# Reshaping a nanobody against an RNA 2',3'-cyclic phosphodiesterase

The target is an RNA 2',3'-cyclic phosphodiesterase from Chloroflexota. The nanobody's site lies mostly on β-strands and neighbouring loops, where arginines sit beside aromatic and aliphatic side chains.

Target sequence: MGEIRSFVAIELPAELKEELRQVQRTLSDGGIEDLVRWVKPAGMHLTLKFLGSVPANKIKSVEMAVAQASQGAGPFKIALRGLGCFPTPSRPNVIWVGVEGDLGPLAALQRGIEDSLAALGFAPERREYTPHLTLGRVGKQVDSRQRRRIGELTGTIRVDSLGEMQAREVSLIRSDLSPAGARYTRLAAIPLGGGE

Starting nanobody: EVQLVESGGGLVQPGGSLTLSCAASGFISRFDVMAWYRQAPGKKRELVAGVYKSGSAFYMDSVKGRFTISRDNAKNSVYLQMNSLRAEDTAVYYCAADDDYYDDLAYWGQGTLVTVSS

All structures and binding effects described here are computed, not measured. Numbering is sequential along each chain and follows no antibody scheme. Each round makes one substitution in the parent, the best design so far.

## Round 1: D32A

The binder's D32, in CDR1, forms a salt bridge with target R5, lies against G52 and S53, and hydrogen-bonds to both the backbone and side chain of S53. With alanine here, the modelled interaction gets weaker, and the parent stays. No reliable pose emerges, but losing the carboxylate's bonds is the likely cost.

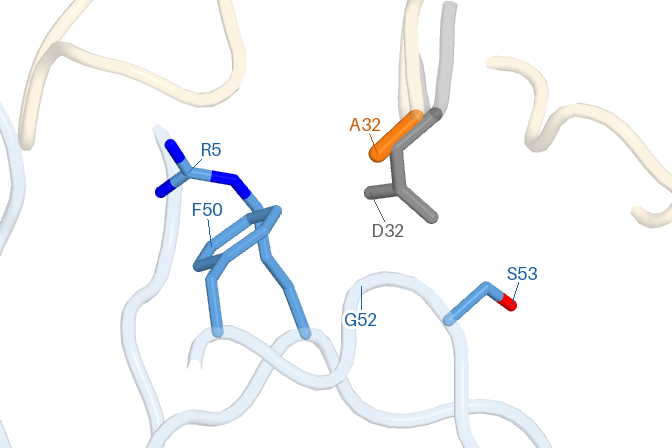
D32A, with the old side chain gray, the new one orange, and target R5, F50, G52 and S53 blue. The close-ups each come from a single predicted structure, whose polar contacts are dashed; the text goes by what most predictions agree on, which may be fewer bonds.

## Round 2: Y101A

In CDR3, alanine replaces Y101, which rests against target E125 and R127 and hydrogen-bonds to E125. The variant is a poorer predicted binder and is dropped. Its placement is uncertain, though a methyl group plausibly offers too little surface here.

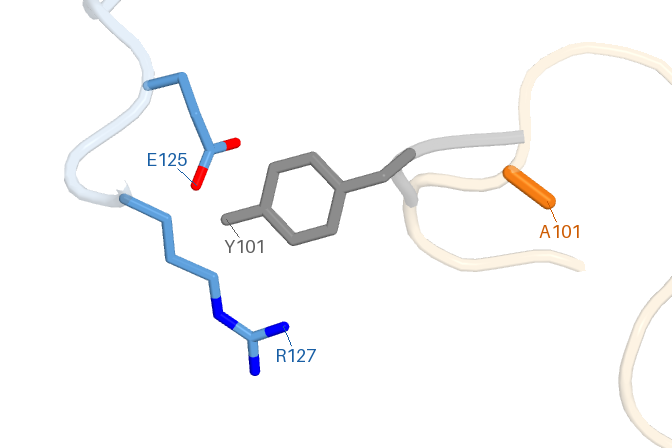
Y101A beside target E125 and R127.

## Round 3: D32T

Threonine puts a hydroxyl in place of the binder carboxylate that engages target R5 and S53. This design is predicted to bind more weakly, so D32 remains. There is no dependable pose to inspect, but a hydroxyl alone seems insufficient.

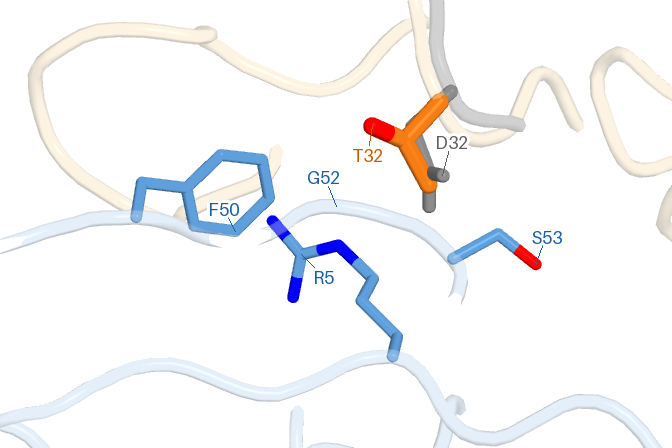
D32T with target R5, F50, G52 and S53.

## Round 4: Y102I

The binder's Y102, in CDR3, leans on target R137. With isoleucine, predicted binding is essentially unchanged, and the parent is retained.

The pose does shift. I102 meets target F7 and F50, and its backbone hydrogen-bonds to Y184. Binder Y101 leaves target E125 and R127 for R137 and bonds through its backbone to R5. Binder E46 reaches target P179, while binder D103 loses target F7. These gains and losses may roughly cancel.

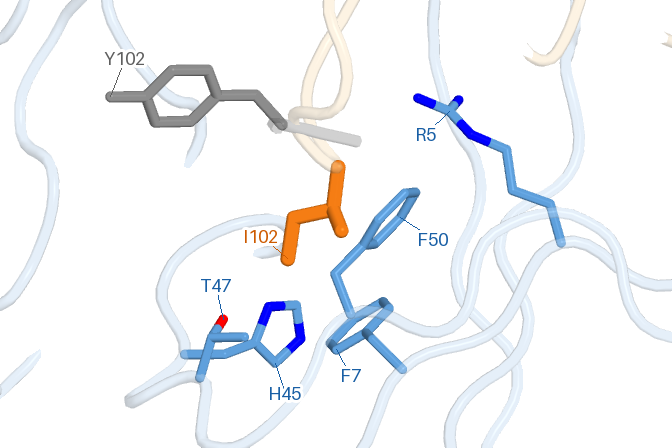
Y102I, with the old binder laid onto the new pose, near target R5, F7, H45, T47 and F50.

## Round 5: D32N

Asparagine keeps the shape of the binder's D32, partner to target R5 and S53, but removes its charge. The modelled interaction weakens, and the aspartate stays. The complex cannot be placed with confidence. Since an amide can still hydrogen-bond, the result suggests that the charge matters.

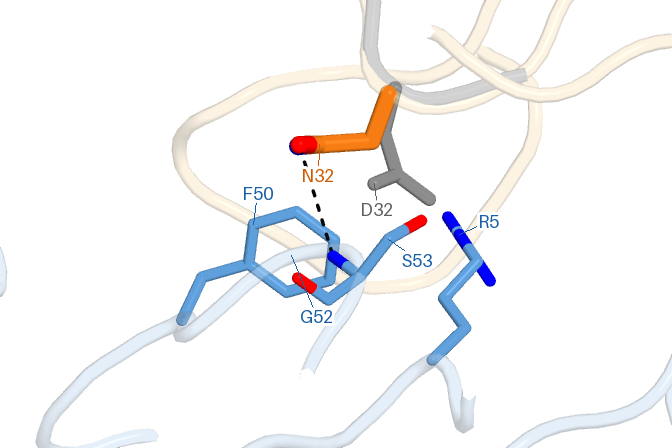
D32N alongside target R5, F50, G52 and S53.

## Round 6: Y102P

Proline now replaces the binder's Y102, the ring lying against target R137. The variant is predicted to bind more tightly and becomes the parent.

P102 sits on target F7 and F50, with hydrogen bonds from its backbone to S175 and Y184. Binder Y101 again trades target E125 and R127 for R137 and a backbone bond to R5. Binder V33 gains contact with target R5, and binder D103 leaves target F7. Isoleucine produces much the same rearrangement without a gain, so proline's advantage may lie in stiffening the loop or in the added bond to S175.

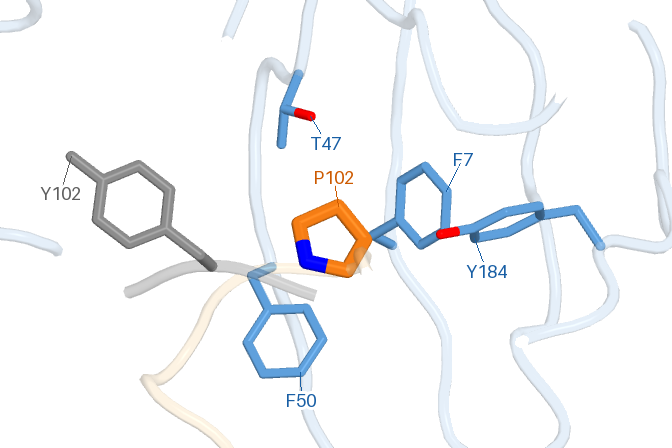
Y102P, with the old binder superposed on the new pose, among target F7, T47, F50 and Y184.

## Round 7: Y107T

At the end of CDR3, Y107 lies along target K140. Changing it to threonine gives a poorer predicted binder, which is set aside. The pose is unresolved, but a short, branched side chain probably cannot cover the lysine as a ring does.

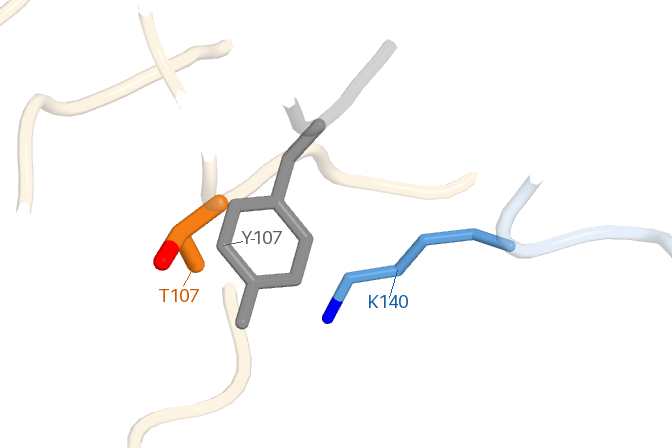
Y107T next to target K140.

## Round 8: Y101L

In the current parent, binder Y101 touches target R137 and bonds through its backbone to R5. With leucine, the modelled interaction gets stronger, and the substitution is carried forward.

L101 keeps both interactions, while binder V33 and L47 lose contact with target L177 and S178, respectively. The contacts do not explain the gain. Leucine may simply fit the rearranged loop better than tyrosine.

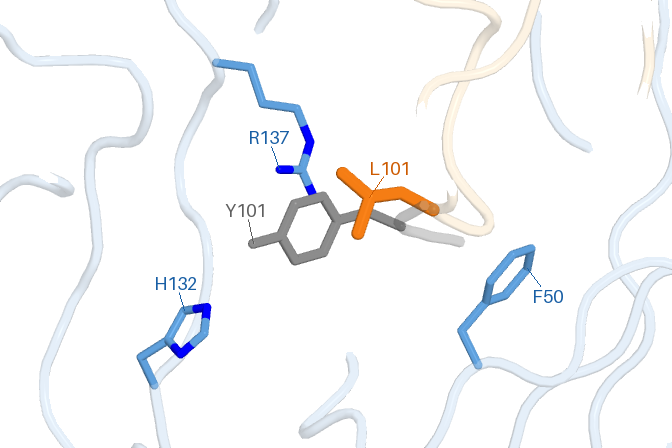
Y101L with target F50, H132 and R137.

## Round 9: D32Q

Glutamine brings a longer, neutral side chain to binder position 32, where aspartate holds target R5 and S53. The design is predicted to bind far more weakly and is discarded. No trustworthy pose results. As with alanine, threonine and asparagine, the charge is gone, and the extra length may also disturb bonding to S53.

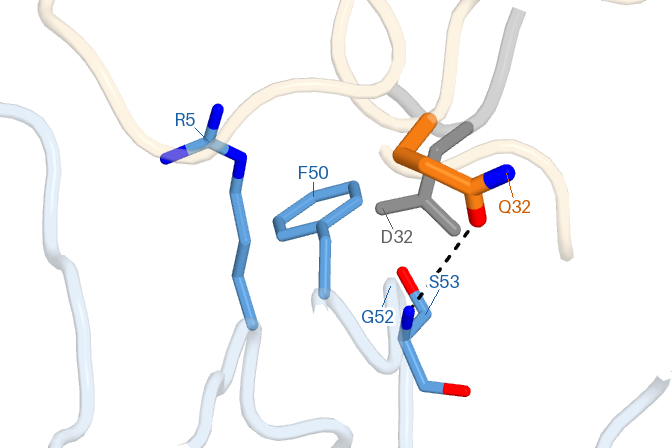
D32Q near target R5, F50, G52 and S53.

## Round 10: L101F

Phenylalanine replaces the binder's L101, which contacts target R137 and bonds through its backbone to R5. The modelled interaction gets much weaker, so leucine stays.

F101 still touches R137 but loses the bond to R5, while the backbone of binder D103 gains one to target Y184. The ring may displace the loop. Tyrosine does keep the R5 bond, however, so an aromatic ring need not break it.

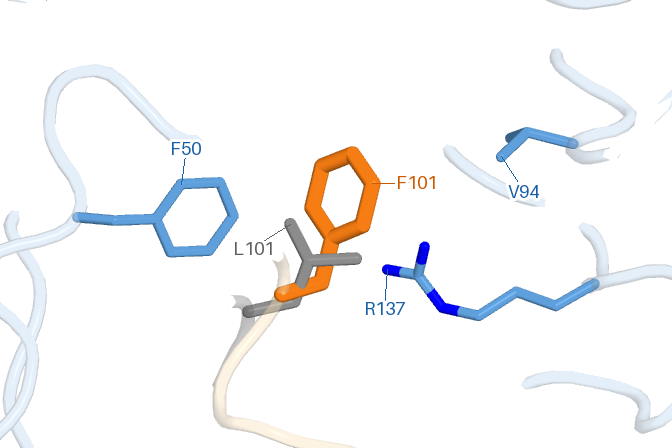
L101F among target F50, V94 and R137.

## Round 11: P102A

Alanine takes over from the binder's P102, which in this parent rests on target F7 and F50 and bonds through its backbone to S175. The result is a much poorer predicted binder, and proline is kept.

A102 still reaches both phenylalanines, but the S175 bond disappears. As with isoleucine, touching the rings seems insufficient without the backbone geometry that proline imposes.

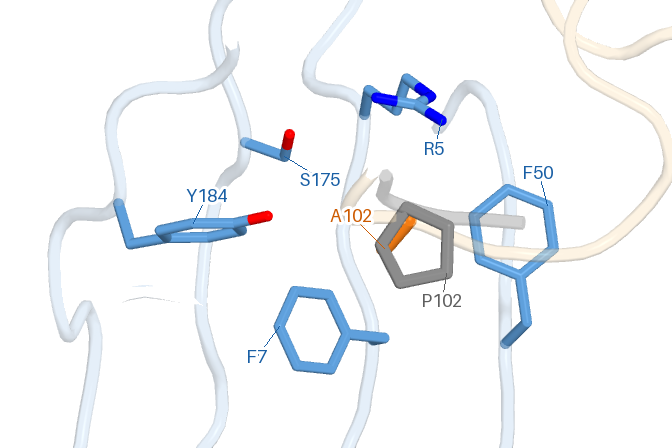
P102A with target R5, F7, F50, S175 and Y184.

## Round 12: D100W

D100, in CDR3, only grazes target F50. With tryptophan in its place, the design is predicted to bind more tightly and becomes the new parent.

W100 spreads across target F50, L51 and G52. The indole probably buries a stretch of strand that the small, charged aspartate leaves largely uncovered.

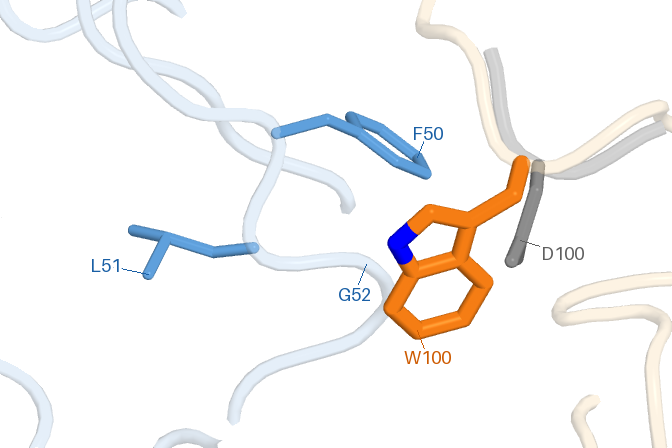
D100W beside target F50, L51 and G52.

## Round 13: A106V

Valine adds bulk at A106, a CDR3 residue in marginal contact with target R37 and K140. The modelled interaction becomes far weaker, and the parent stands. Without a reliable pose the cause is unclear, though β-branching could crowd the base of the loop or alter its shape.

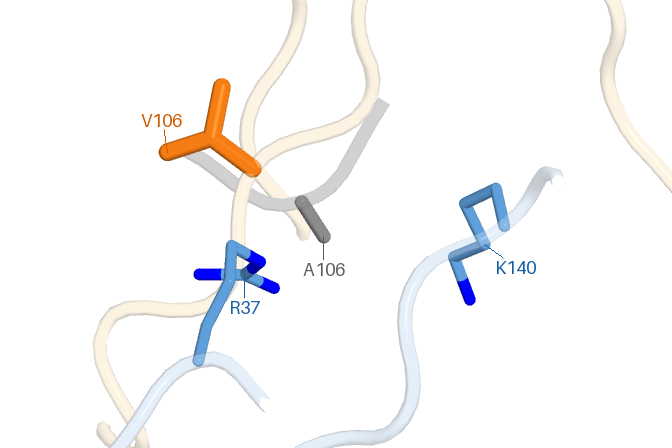
A106V, with the variant laid onto the parent's pose, near target R37 and K140.

## Round 14: Y52S

In CDR2, Y52 nestles against target E3, R5 and S53. Serine here makes a far poorer predicted binder and is not adopted. The model settles on no clear arrangement. Removing the ring presumably leaves a gap around R5 and S53, the same target residues that binder D32 engages.

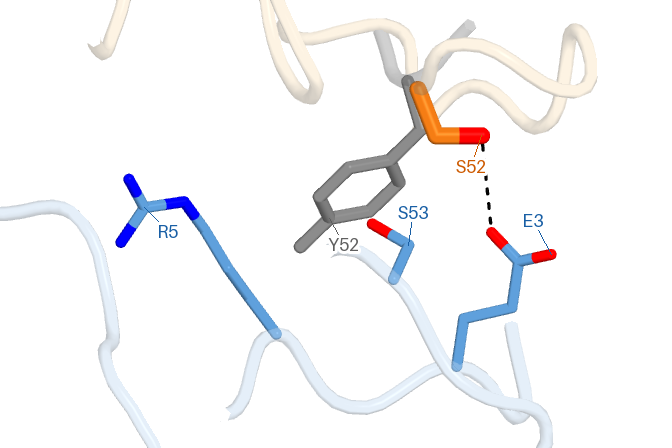
Y52S with target E3, R5 and S53.

## Round 15: S56L

Leucine replaces S56, a CDR2 residue touching target E3. The variant is predicted to bind much more weakly, so serine remains.

L56 contacts target G2 as well as E3, but binder Y52 loses its contact with target R5. A bulky hydrophobic group may suit the glutamate poorly and push CDR2 out of position.

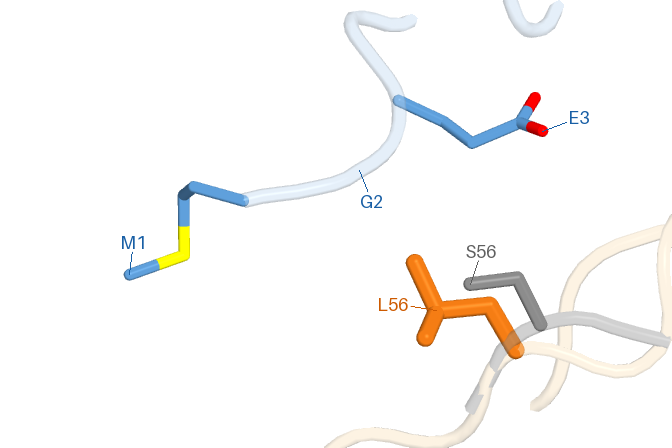
S56L beside target M1, G2 and E3.

## Round 16: P102H

Histidine is tried in place of the binder's P102, which contacts target F7, F50 and S175. The modelled interaction weakens sharply, and proline stays. The new geometry is uncertain, but histidine is larger and more polar, and it probably relaxes the loop's constraint.

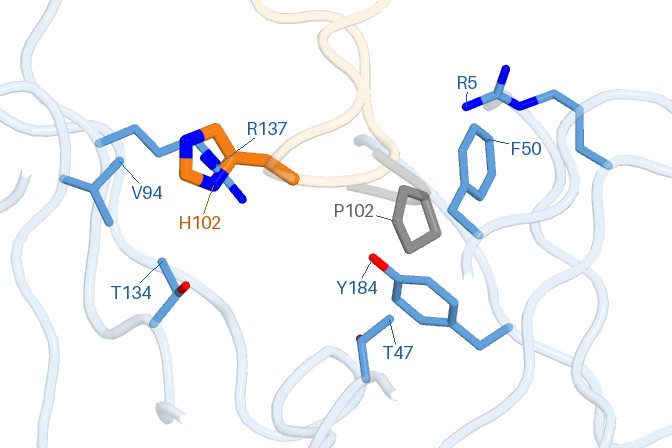
P102H, with the variant overlaid on the parent's pose, amid target R5, T47, F50, V94, T134, R137 and Y184.

## Round 17: Y52N

Asparagine puts an amide where the binder's Y52 meets target E3, R5 and S53. This design is predicted to bind far more weakly, leaving the parent unchanged. It yields no convincing pose. Together with serine, it suggests that a small polar group cannot replace the ring's broad surface.

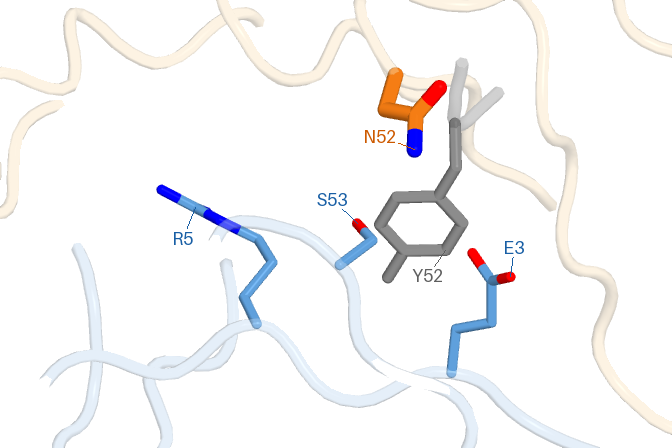
Y52N near target E3, R5 and S53.

## The resulting design

The best design is the one from round 12, carrying D100W, Y101L and Y102P. It is a far better predicted binder than the start, and its interface is modelled with moderate confidence.

Final nanobody: EVQLVESGGGLVQPGGSLTLSCAASGFISRFDVMAWYRQAPGKKRELVAGVYKSGSAFYMDSVKGRFTISRDNAKNSVYLQMNSLRAEDTAVYYCAADDWLPDDLAYWGQGTLVTVSS

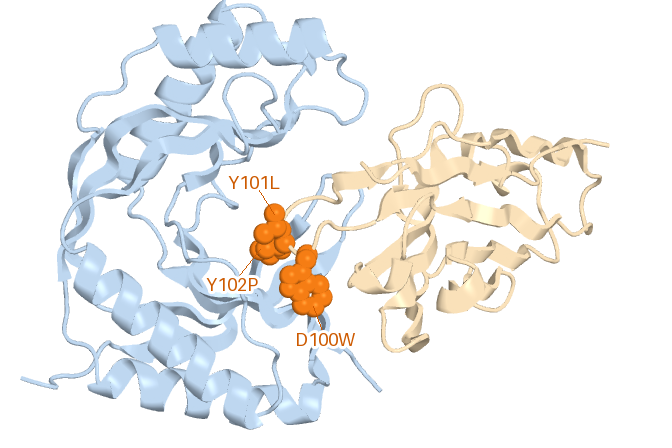
The whole final complex, with the target pale blue, the binder pale orange and the side chains that differ from the start as orange spheres.

## What this target wants from a binder

The predictions favor a hydrophobic run in CDR3: tryptophan at 100 over target F50, L51 and G52, leucine at 101 against target R137, and proline at 102 on target F7 and F50. The loop's backbone appears to matter too, bonding from 101 to target R5 and from 102 to target S175.

Around target R5 and S53, they favor a negatively charged aspartate at binder position 32 and a tyrosine ring at 52. They also prefer a small serine at 56 beside target E3, alanine at 106, and tyrosine at 107 along target K140.

The final model adds salt bridges from binder D98 to target R5 and from binder D103 to target R137, while binder L47, F58 and L105 gather around target L177. No substitution tests these positions.

The changes to avoid, on these predictions, are neutralizing binder position 32, shrinking 52 or 107, enlarging 56 or 106, putting alanine or phenylalanine at 101, and giving up the proline at 102.